# A helical minibinder against an Lrp/AsnC regulator

The starting design is a 93-residue minibinder that lays two helices against the leucine-responsive regulatory protein of Cohaesibacter, an Lrp/AsnC family transcriptional regulator. All structures here are computed rather than measured, as is every verdict on whether an edit strengthens, weakens or maintains binding.

The target, possibly a single domain: MMDETDRRLLALLQKDGRRASADLAKVIGLSVSATNDRVRKLIDSGAVRSIEAIVEPSTVGFGVTAFIYVDLDYGCSEEEFVSEVTAIDKVLEVHHVTGTHSYLLKVRERTNQELNAFMATQLKRLPGVKRTETLISLETLKETLSLPF

The starting binder: GKEKEIIEKYRAERKEEVDYFRKGAKNDLKDLREMFEEVIEALEKGDKKQARENAKNFKKKVKQFKNAIVYFKNNMKYLREEFKKEMEEARKQ

Folding the sequences together gives this model.
Amino acid sequence: MMDETDRRLLALLQKDGRRASADLAKVIGLSVSATNDRVRKLIDSGAVRSIEAIVEPSTVGFGVTAFIYVDLDYGCSEEEFVSEVTAIDKVLEVHHVTGTHSYLLKVRERTNQELNAFMATQLKRLPGVKRTETLISLETLKETLSLPF
Amino acid sequence: GKEKEIIEKYRAERKEEVDYFRKGAKNDLKDLREMFEEVIEALEKGDKKQARENAKNFKKKVKQFKNAIVYFKNNMKYLREEFKKEMEEARKQ
């Protein structure tokens, strides 16, 4: 469990990852040096996972979002499947899920034609893939990585 | 005068930020070198599972170092902008 000061720093950085230690120090009531120490530890520990711009997909021609359930053959190497599927750049999320399926993928592609090609030539050729079920996102109404803490 | 005080303050703040970053970066680069050597050692022993684990740890540390660089750049940008603002205000007086 982190202390309250670290929680405040994470919340401020989540809202604006460009904020400097000198600025943050004023808000949290610490010296710049102490603020630097805390933020560096949060980065080094992985509590700050990344500081990156988020690109609007349509701006770069990614017009299709799909969620794909994947079932694996009984007895296949899940480790090999996970290793290979996580290496595919257009696969944005891979989740080991409960329920009637084993994995849920989030994929973004340029067009439906490219999505079909990805499924036929890459996804279904991965080790152990028995069956897939694809849900095309008709509209993304909310998408955020921000956490309410 | 006031402009000279602002310049000296900025130089001191910048030096402190750069020194702080360099100290951390020296440690990060040492760690990265050692972690890369661990990947190579595992490969030389033919231990593919250990090599994959070591490579994963190496990549994670690389990402952490990149994040530290971004944060450092943000700190330096803030200092430059505050310096420019303070100098503009001082020159109006």
């Amino acid at each position: 469990m982190m202390d309250e000061t670290d929680r405040r720093l994470l919340a401020l950085l989540q809202k604006d990852g460009r904020r400097a230690s000198a600025d943050l120090a004023k808000v949290i009531g610490l010296s710049v040096s102490a603020t630097n120490d805390r933020v560096r530890k949060l980065i080094d520990s992985g509590a700050v996972r990344s500081i990156e711009a988020i690109v609007e997909p349509s701006t770069v021609g990614f017009g299709v979002t799909a969620f794909i359930y994947v079932d694996l053959d009984y007895g296949c190497s899940e480790e090999e499947f996970v290793s290979e599927v996580t290496a595919i750049d257009k696969v944005l999320e891979v989740h080991h899920v409960t329920g009637t399926h084993s994995y849920l993928l989030k994929v973004r592609e340029r067009t439906n034609q490219e999505l079909n090609a990805f499924m036929a030539t890459q996804l279904k050729r991965l080790p152990g893939v028995k069956r897939t079920e694809t849900l095309i996102s008709l509209e993304t109404l909310k998408e955020t990585l921000s956490l309410p803490f | 005068g006031k402009e000279k005080e602002i310049i000296e303050k900025y130089r001191a703040e910048r030096k402190e930020e750069v020194d702080y970053f360099r100290k951390g970066a020296k440690n990060d680069l040492k760690d990265l070198r050692e972690m890369f050597e661990e990947v190579i050692e595992a490969l030389e022993k033919g231990d593919k599972k250990q090599a994959r684990e070591n490579a994963k740890n190496f990549k994670k540390k690389v990402k952490q170092f990149k994040n530290a660089i971004v944060y450092f750049k943000n700190n330096m940008k803030y200092l430059r902008e505050e310096f420019k603002k303070e100098m503009e205000e001082a020159r109006k007086q």

Binder helix 2 supplies most of the interface, running from Gln64, beside the target's Asp44, to Tyr78, beside its Ala22. Helix 1 sets Glu17 and Tyr20 against target Asn36, while its Asp28 forms a salt bridge with target Arg40. Each new design is built from, and compared with, the best so far, called the working design.

## The surface around target Ala20 and Asn36

The first design, p.Asn74Asp/p.Tyr78Lys, is strongly disfavored by the calculation. On helix 2, Asn74 originally hydrogen-bonds to the backbone of target Gly17, while Tyr78 covers target Ala20, Ala22 and Asp23 and bonds to Lys26. The variant cannot be placed reliably, and either new charge could be responsible.

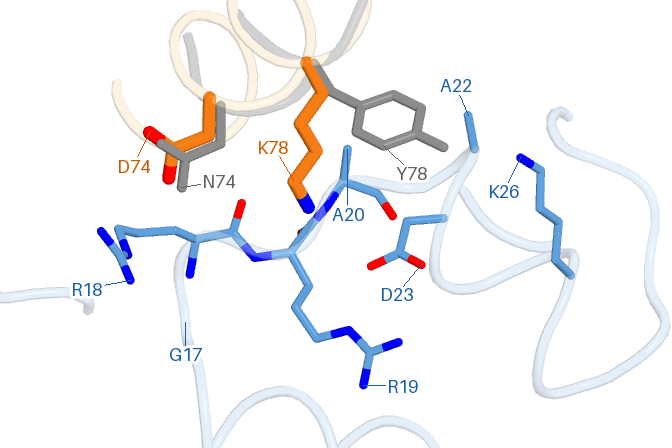
Edits p.Asn74Asp/p.Tyr78Lys are overlaid on the earlier pose near target Gly17, Arg18 and Lys26, with old side chains gray, new ones orange and target residues blue. Throughout, dashed lines are the polar contacts of just the one model drawn; the discussion ignores those that don't recur across predictions.

On helix 1, p.Glu17Lys is also heavily disfavored. Glu17 hydrogen-bonds to target Asn36, whereas the lysine version finds no dependable fit. A long, positive side chain that cannot accept hydrogen bonds may suit this spot poorly.

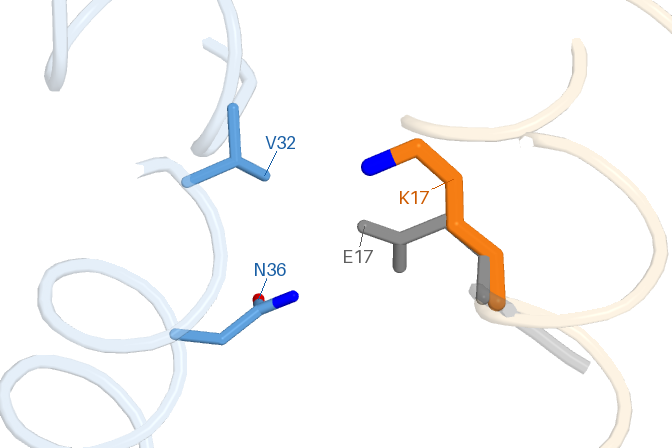
Edit p.Glu17Lys is overlaid on the earlier pose beside target Val32 and Asn36.

The calculation comes down hard against p.Ala25Arg/p.Asn75Pro. Binder Ala25 only grazes target Arg40, but Asn75 hydrogen-bonds to target Asn36 and the Ser21 backbone. No convincing complex emerges: proline may distort helix 2, and the added arginine may repel Arg40.

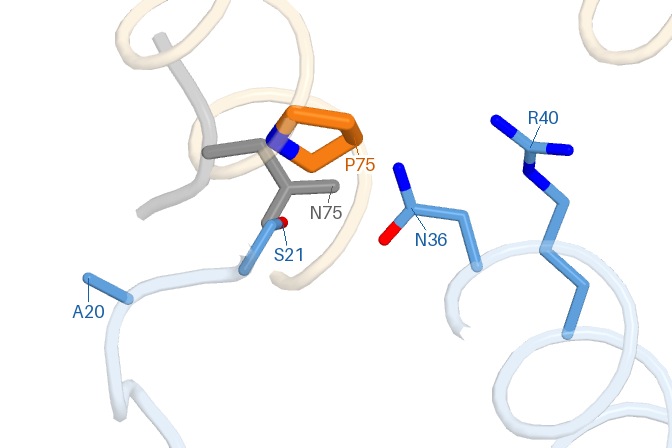
Edit p.Asn75Pro is shown with target Ala20, Ser21, Asn36 and Arg40.

With p.Ala68Arg/p.Tyr78Phe, the design is again sharply disfavored, and its placement is uncertain. Binder Ala68 rests against target Arg40, so arginine there could bring like charges together. Phe78 also lacks the hydroxyl that reaches target Lys26, and the two effects cannot be separated.

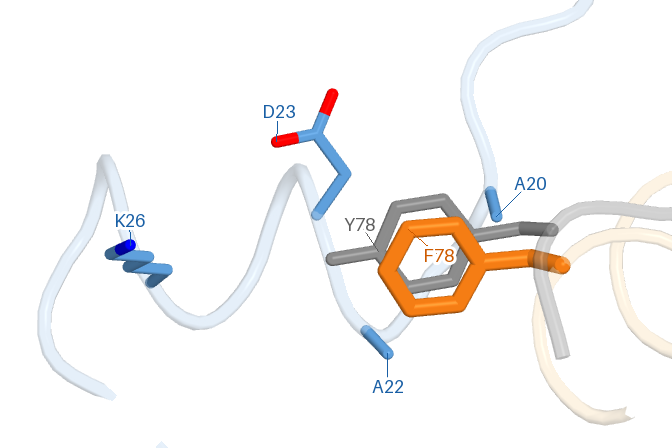
Edit p.Tyr78Phe appears beside target Ala20, Ala22, Asp23 and Lys26.

## Helix 2, from target Ile51 to Ser21

The single edit p.Asn67Thr is strongly favored by the calculation. Asn67 hydrogen-bonds to the backbone of target Arg49 and touches Ser50. Threonine gives up that bond but nestles against Ile43 and Ile51 as well as Ser50, probably because its methyl group suits the two nonpolar isoleucines. Although binder Gly24 loses its backbone bond to target Arg40, this becomes the working design.

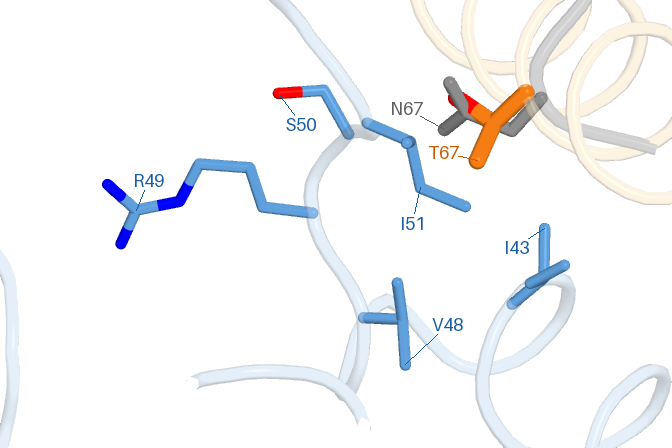
Edit p.Asn67Thr sits among target Ile43, Arg49, Ser50 and Ile51.

One turn along the helix, p.Tyr71Thr makes little difference. Tyr71 hydrogen-bonds to target Ser21 and lies against Val39, Ile43 and Ile51, which threonine hardly reaches. Binder Gln64 gains contact with Ile43, but the contacts do not really explain why so much loss is tolerated. Tyr71 stays.

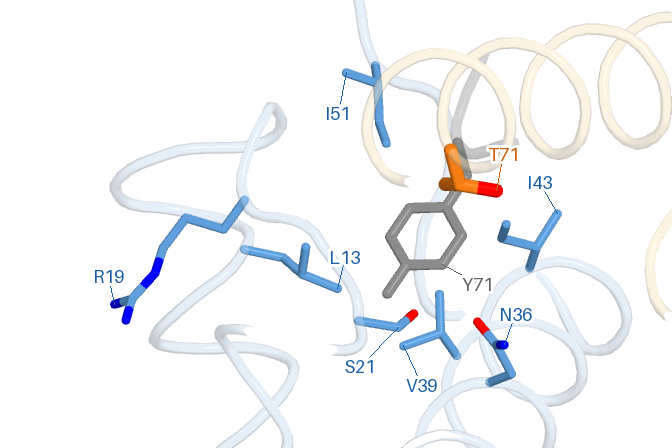
Edit p.Tyr71Thr is shown with target Ser21, Val39, Ile43 and Ile51.

The calculation strongly disfavors p.Asn75Tyr. Asn75 fits against target Ala20 while bonding to Ser21 and Asn36, and with tyrosine no trustworthy arrangement is found. The ring is probably too large for this polar niche.

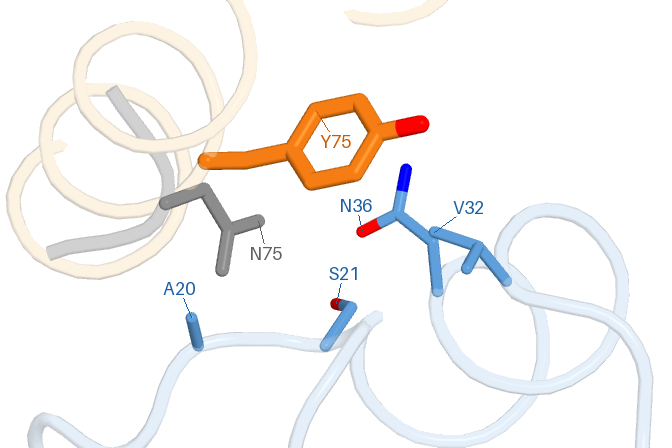
Edit p.Asn75Tyr appears near target Ala20, Ser21 and Asn36.

The pair p.Ala68Met/p.Tyr71Phe is favored and joins Thr67 in the working design. Met68 keeps alanine's contact with target Arg40 and extends to Ile43. Phe71 stays against target Ser21 and Val39, without tyrosine's hydrogen bonds or its contacts with Ile43 and Ile51. Methionine's flexible, nonpolar reach is a plausible benefit, though neither edit is tested alone.

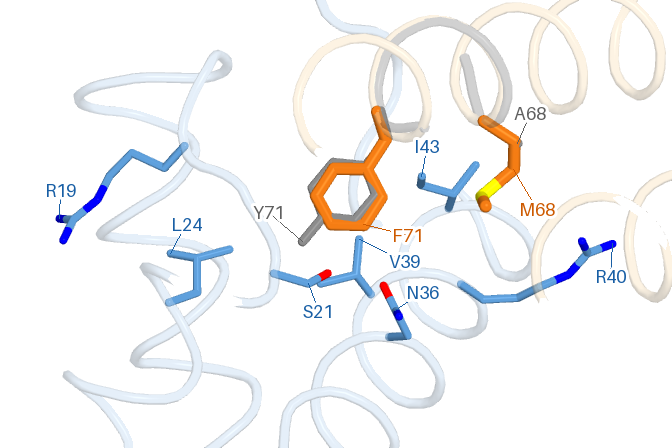
Edits p.Ala68Met/p.Tyr71Phe face target Ser21, Val39, Arg40 and Ile43.

## Helix 1 along target Asn36 to Asp44

Next, p.Gly24Trp/p.Lys61Leu is disfavored. Where binder Gly24 merely brushes target Arg40, tryptophan presses on both Arg40 and Asp44. On helix 2, Leu61 loses lysine's faint touch on Asp44. The salt bridge from binder Asp28 to Arg40 also disappears, suggesting that the new bulk displaces something more useful than it adds.

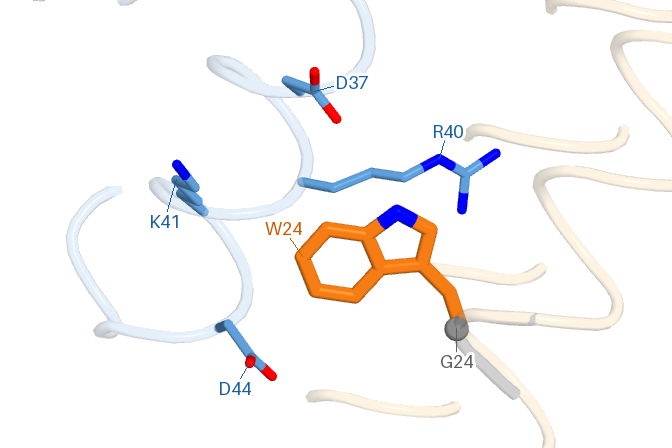
Edit p.Gly24Trp is shown beside target Asp37, Arg40, Lys41 and Asp44.

The calculation favors p.Glu17Gln/p.Tyr20Phe, and both edits are carried forward. Gln17 trades glutamate's hydrogen bond to target Asn36 for glancing contacts. Phe20 sheds tyrosine's bonds to target Asn36 and Asp37 but still lies on both, and now on Arg40 too. Elsewhere, binder Asn75 and Tyr78 lose their bonds to target Asn36 and Lys26, respectively. Better ring packing, or a lower cost of stripping away water, may outweigh these losses, but the credit cannot be divided between the edits.

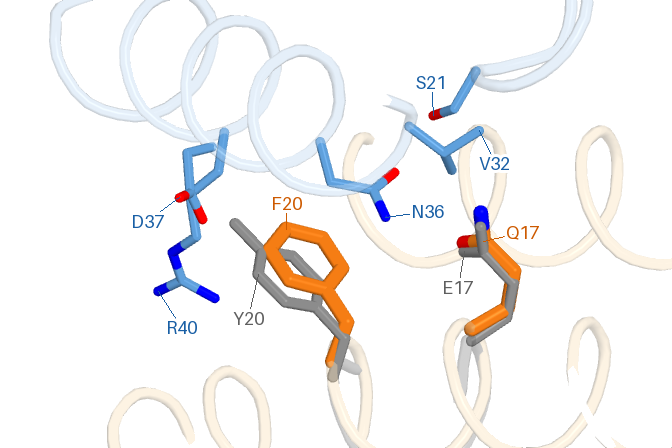
Edits p.Glu17Gln/p.Tyr20Phe appear with target Val32, Asn36, Asp37 and Arg40.

## The rim near target Arg49 and Ser33

On helix 2, p.Lys63Arg is neither favored nor disfavored, and is not kept. Lysine skims target Arg49, Ser50 and Glu52, while arginine hydrogen-bonds to the Arg49 backbone. At the rim, competition from water may leave such a bond worth little.

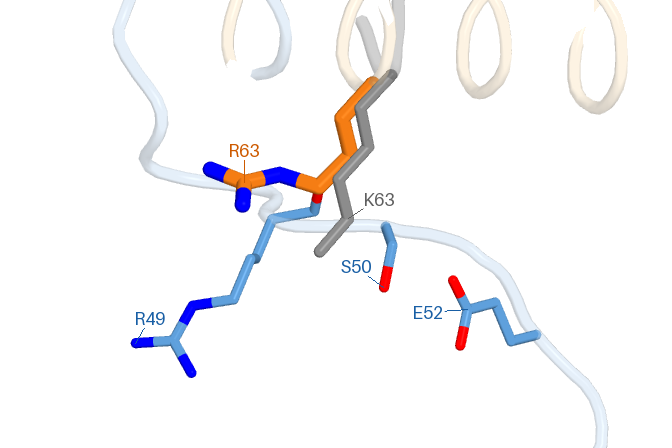
Edit p.Lys63Arg lies near target Arg49, Ser50 and Glu52.

Shortening a helix 1 side chain with p.Glu16Asp leaves the prediction essentially level. Glu16 scarcely meets target Val32 and Ser33, so little seems at stake when aspartate falls out of reach. Binder Gln17 picks up a hydrogen bond to target Ser21, but the working design stands.

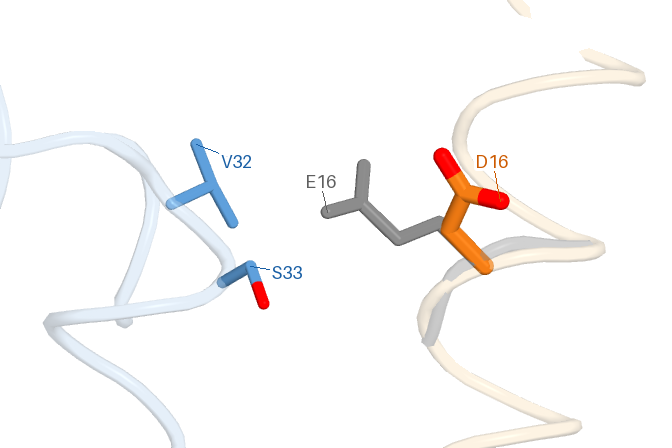
Edit p.Glu16Asp is shown with target Val32 and Ser33.

## The central face, across both helices

The design p.Gln64Asn/p.Phe71Val comes out about even and is set aside. Gln64 touches target Asp44 and bonds to its backbone, whereas Asn64 leans on Ile43. Val71 retains target Val39 but not Ser21. Hydrogen bonds shift too, with gains at binder Gln17 and Tyr78 perhaps offsetting losses at Asn74 and Asn75.

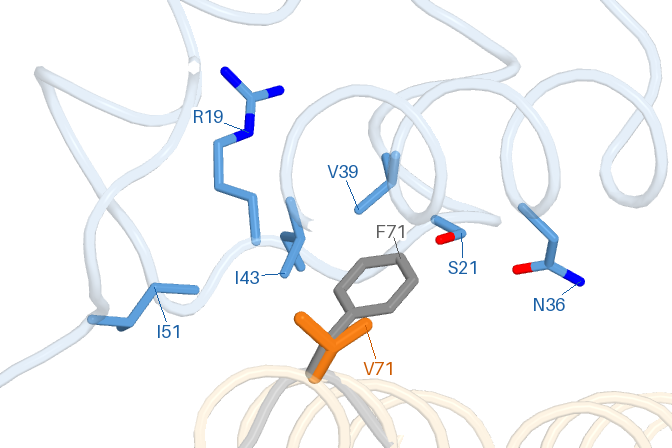
Edit p.Phe71Val sits among target Ser21, Val39, Ile43 and Ile51.

Introducing two acids, p.Phe20Asp/p.Asn75Asp, is strongly disfavored by the calculation. Asp20 abandons the ring's contacts with target Asn36, Asp37 and Arg40, and only just reaches Ser33. Asp75 preserves asparagine's contacts with target Ala20 and Ser21 and adds a bond to Asn36. The missing ring is the more visible loss, though partly burying a charge at position 75 could also be costly.

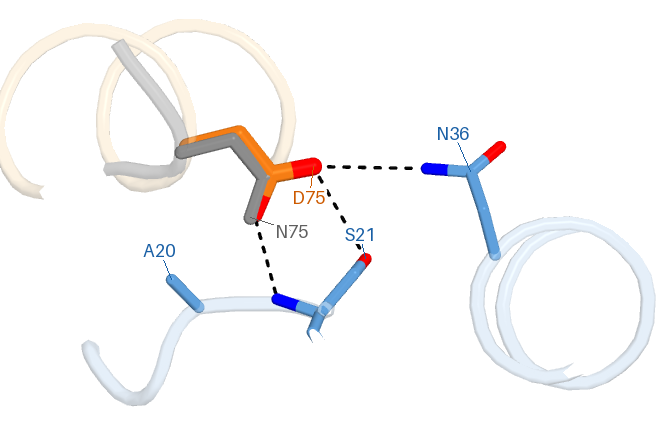
Edit p.Asn75Asp appears beside target Ala20, Ser21 and Asn36.

The calculation weighs heavily against p.Phe20Tyr/p.Asp28Ser. Tyr20 keeps the ring's packing and adds hydrogen bonds to target Asp37 and Arg40. Ser28 escapes the like charge of target Asp44 but forfeits the Arg40 salt bridge. That bridge also vanishes in the disfavored Trp24 design, which suggests it matters, although the restored hydroxyl may share the blame.

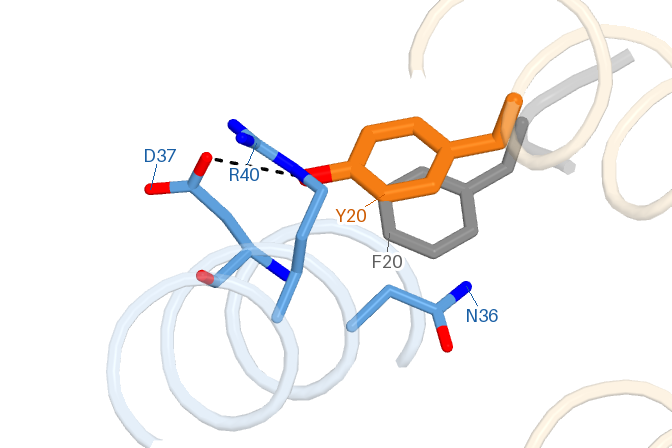
Edit p.Phe20Tyr faces target Asn36, Asp37 and Arg40.

On helix 2, p.Phe71Leu/p.Asn74Glu is disfavored. Leu71 touches target Ile51 in place of Ser21 and Val39, and Glu74 exchanges the bond to the target's Gly17 backbone for a salt bridge with Arg18. Binder Gln64 and Thr67 also slip away from target Asp44 and Ser50, respectively, so the helix may sit less snugly despite the new charge pair.

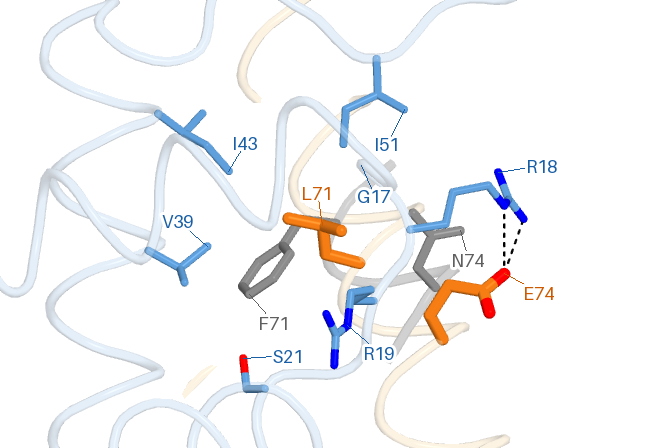
Edits p.Phe71Leu/p.Asn74Glu are shown with target Gly17, Arg18, Ser21, Val39 and Ile51.

## The interface as a whole

The best design overall carries p.Glu17Gln/p.Tyr20Phe/p.Asn67Thr/p.Ala68Met/p.Tyr71Phe. The calculation strongly favors it over the start and models its interface with confidence.

Its sequence: GKEKEIIEKYRAERKEQVDFFRKGAKNDLKDLREMFEEVIEALEKGDKKQARENAKNFKKKVKQFKTMIVFFKNNMKYLREEFKKEMEEARKQ

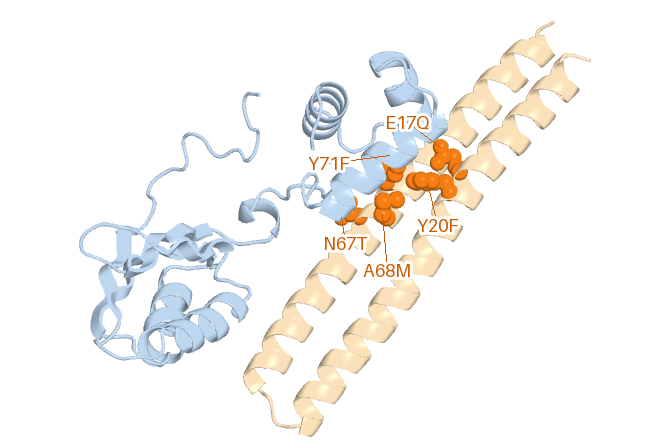
The whole final complex shows the target in pale blue and the binder in pale orange, with side chains that differ from the start as orange spheres.

Against this target, the predictions favor nonpolar contact with Val39, Ile43 and Ile51. The clearest gain comes from threonine at binder position 67, supported by Val70 and the jointly favored Met68 and Phe71. Position 71 tolerates threonine, so it need not be aromatic. On helix 1, the favored combination is a neutral Gln17 and a Phe20 ring lying across target Asn36, Asp37 and Arg40.

Around that core, the predictions favor keeping a compact Asn75 beside target Ser21. Paired edits suggest, less directly, keeping Asp28 for target Arg40, Asn74 for target Gly17, and Tyr78 over target Ala20 and Ala22. They argue against lysine at binder position 17 and tyrosine at 75 and, more tentatively, against proline within helix 2, aspartate at 20, and arginine or tryptophan crowding target Arg40. An extra hydrogen bond or salt bridge does not by itself ensure better predicted binding.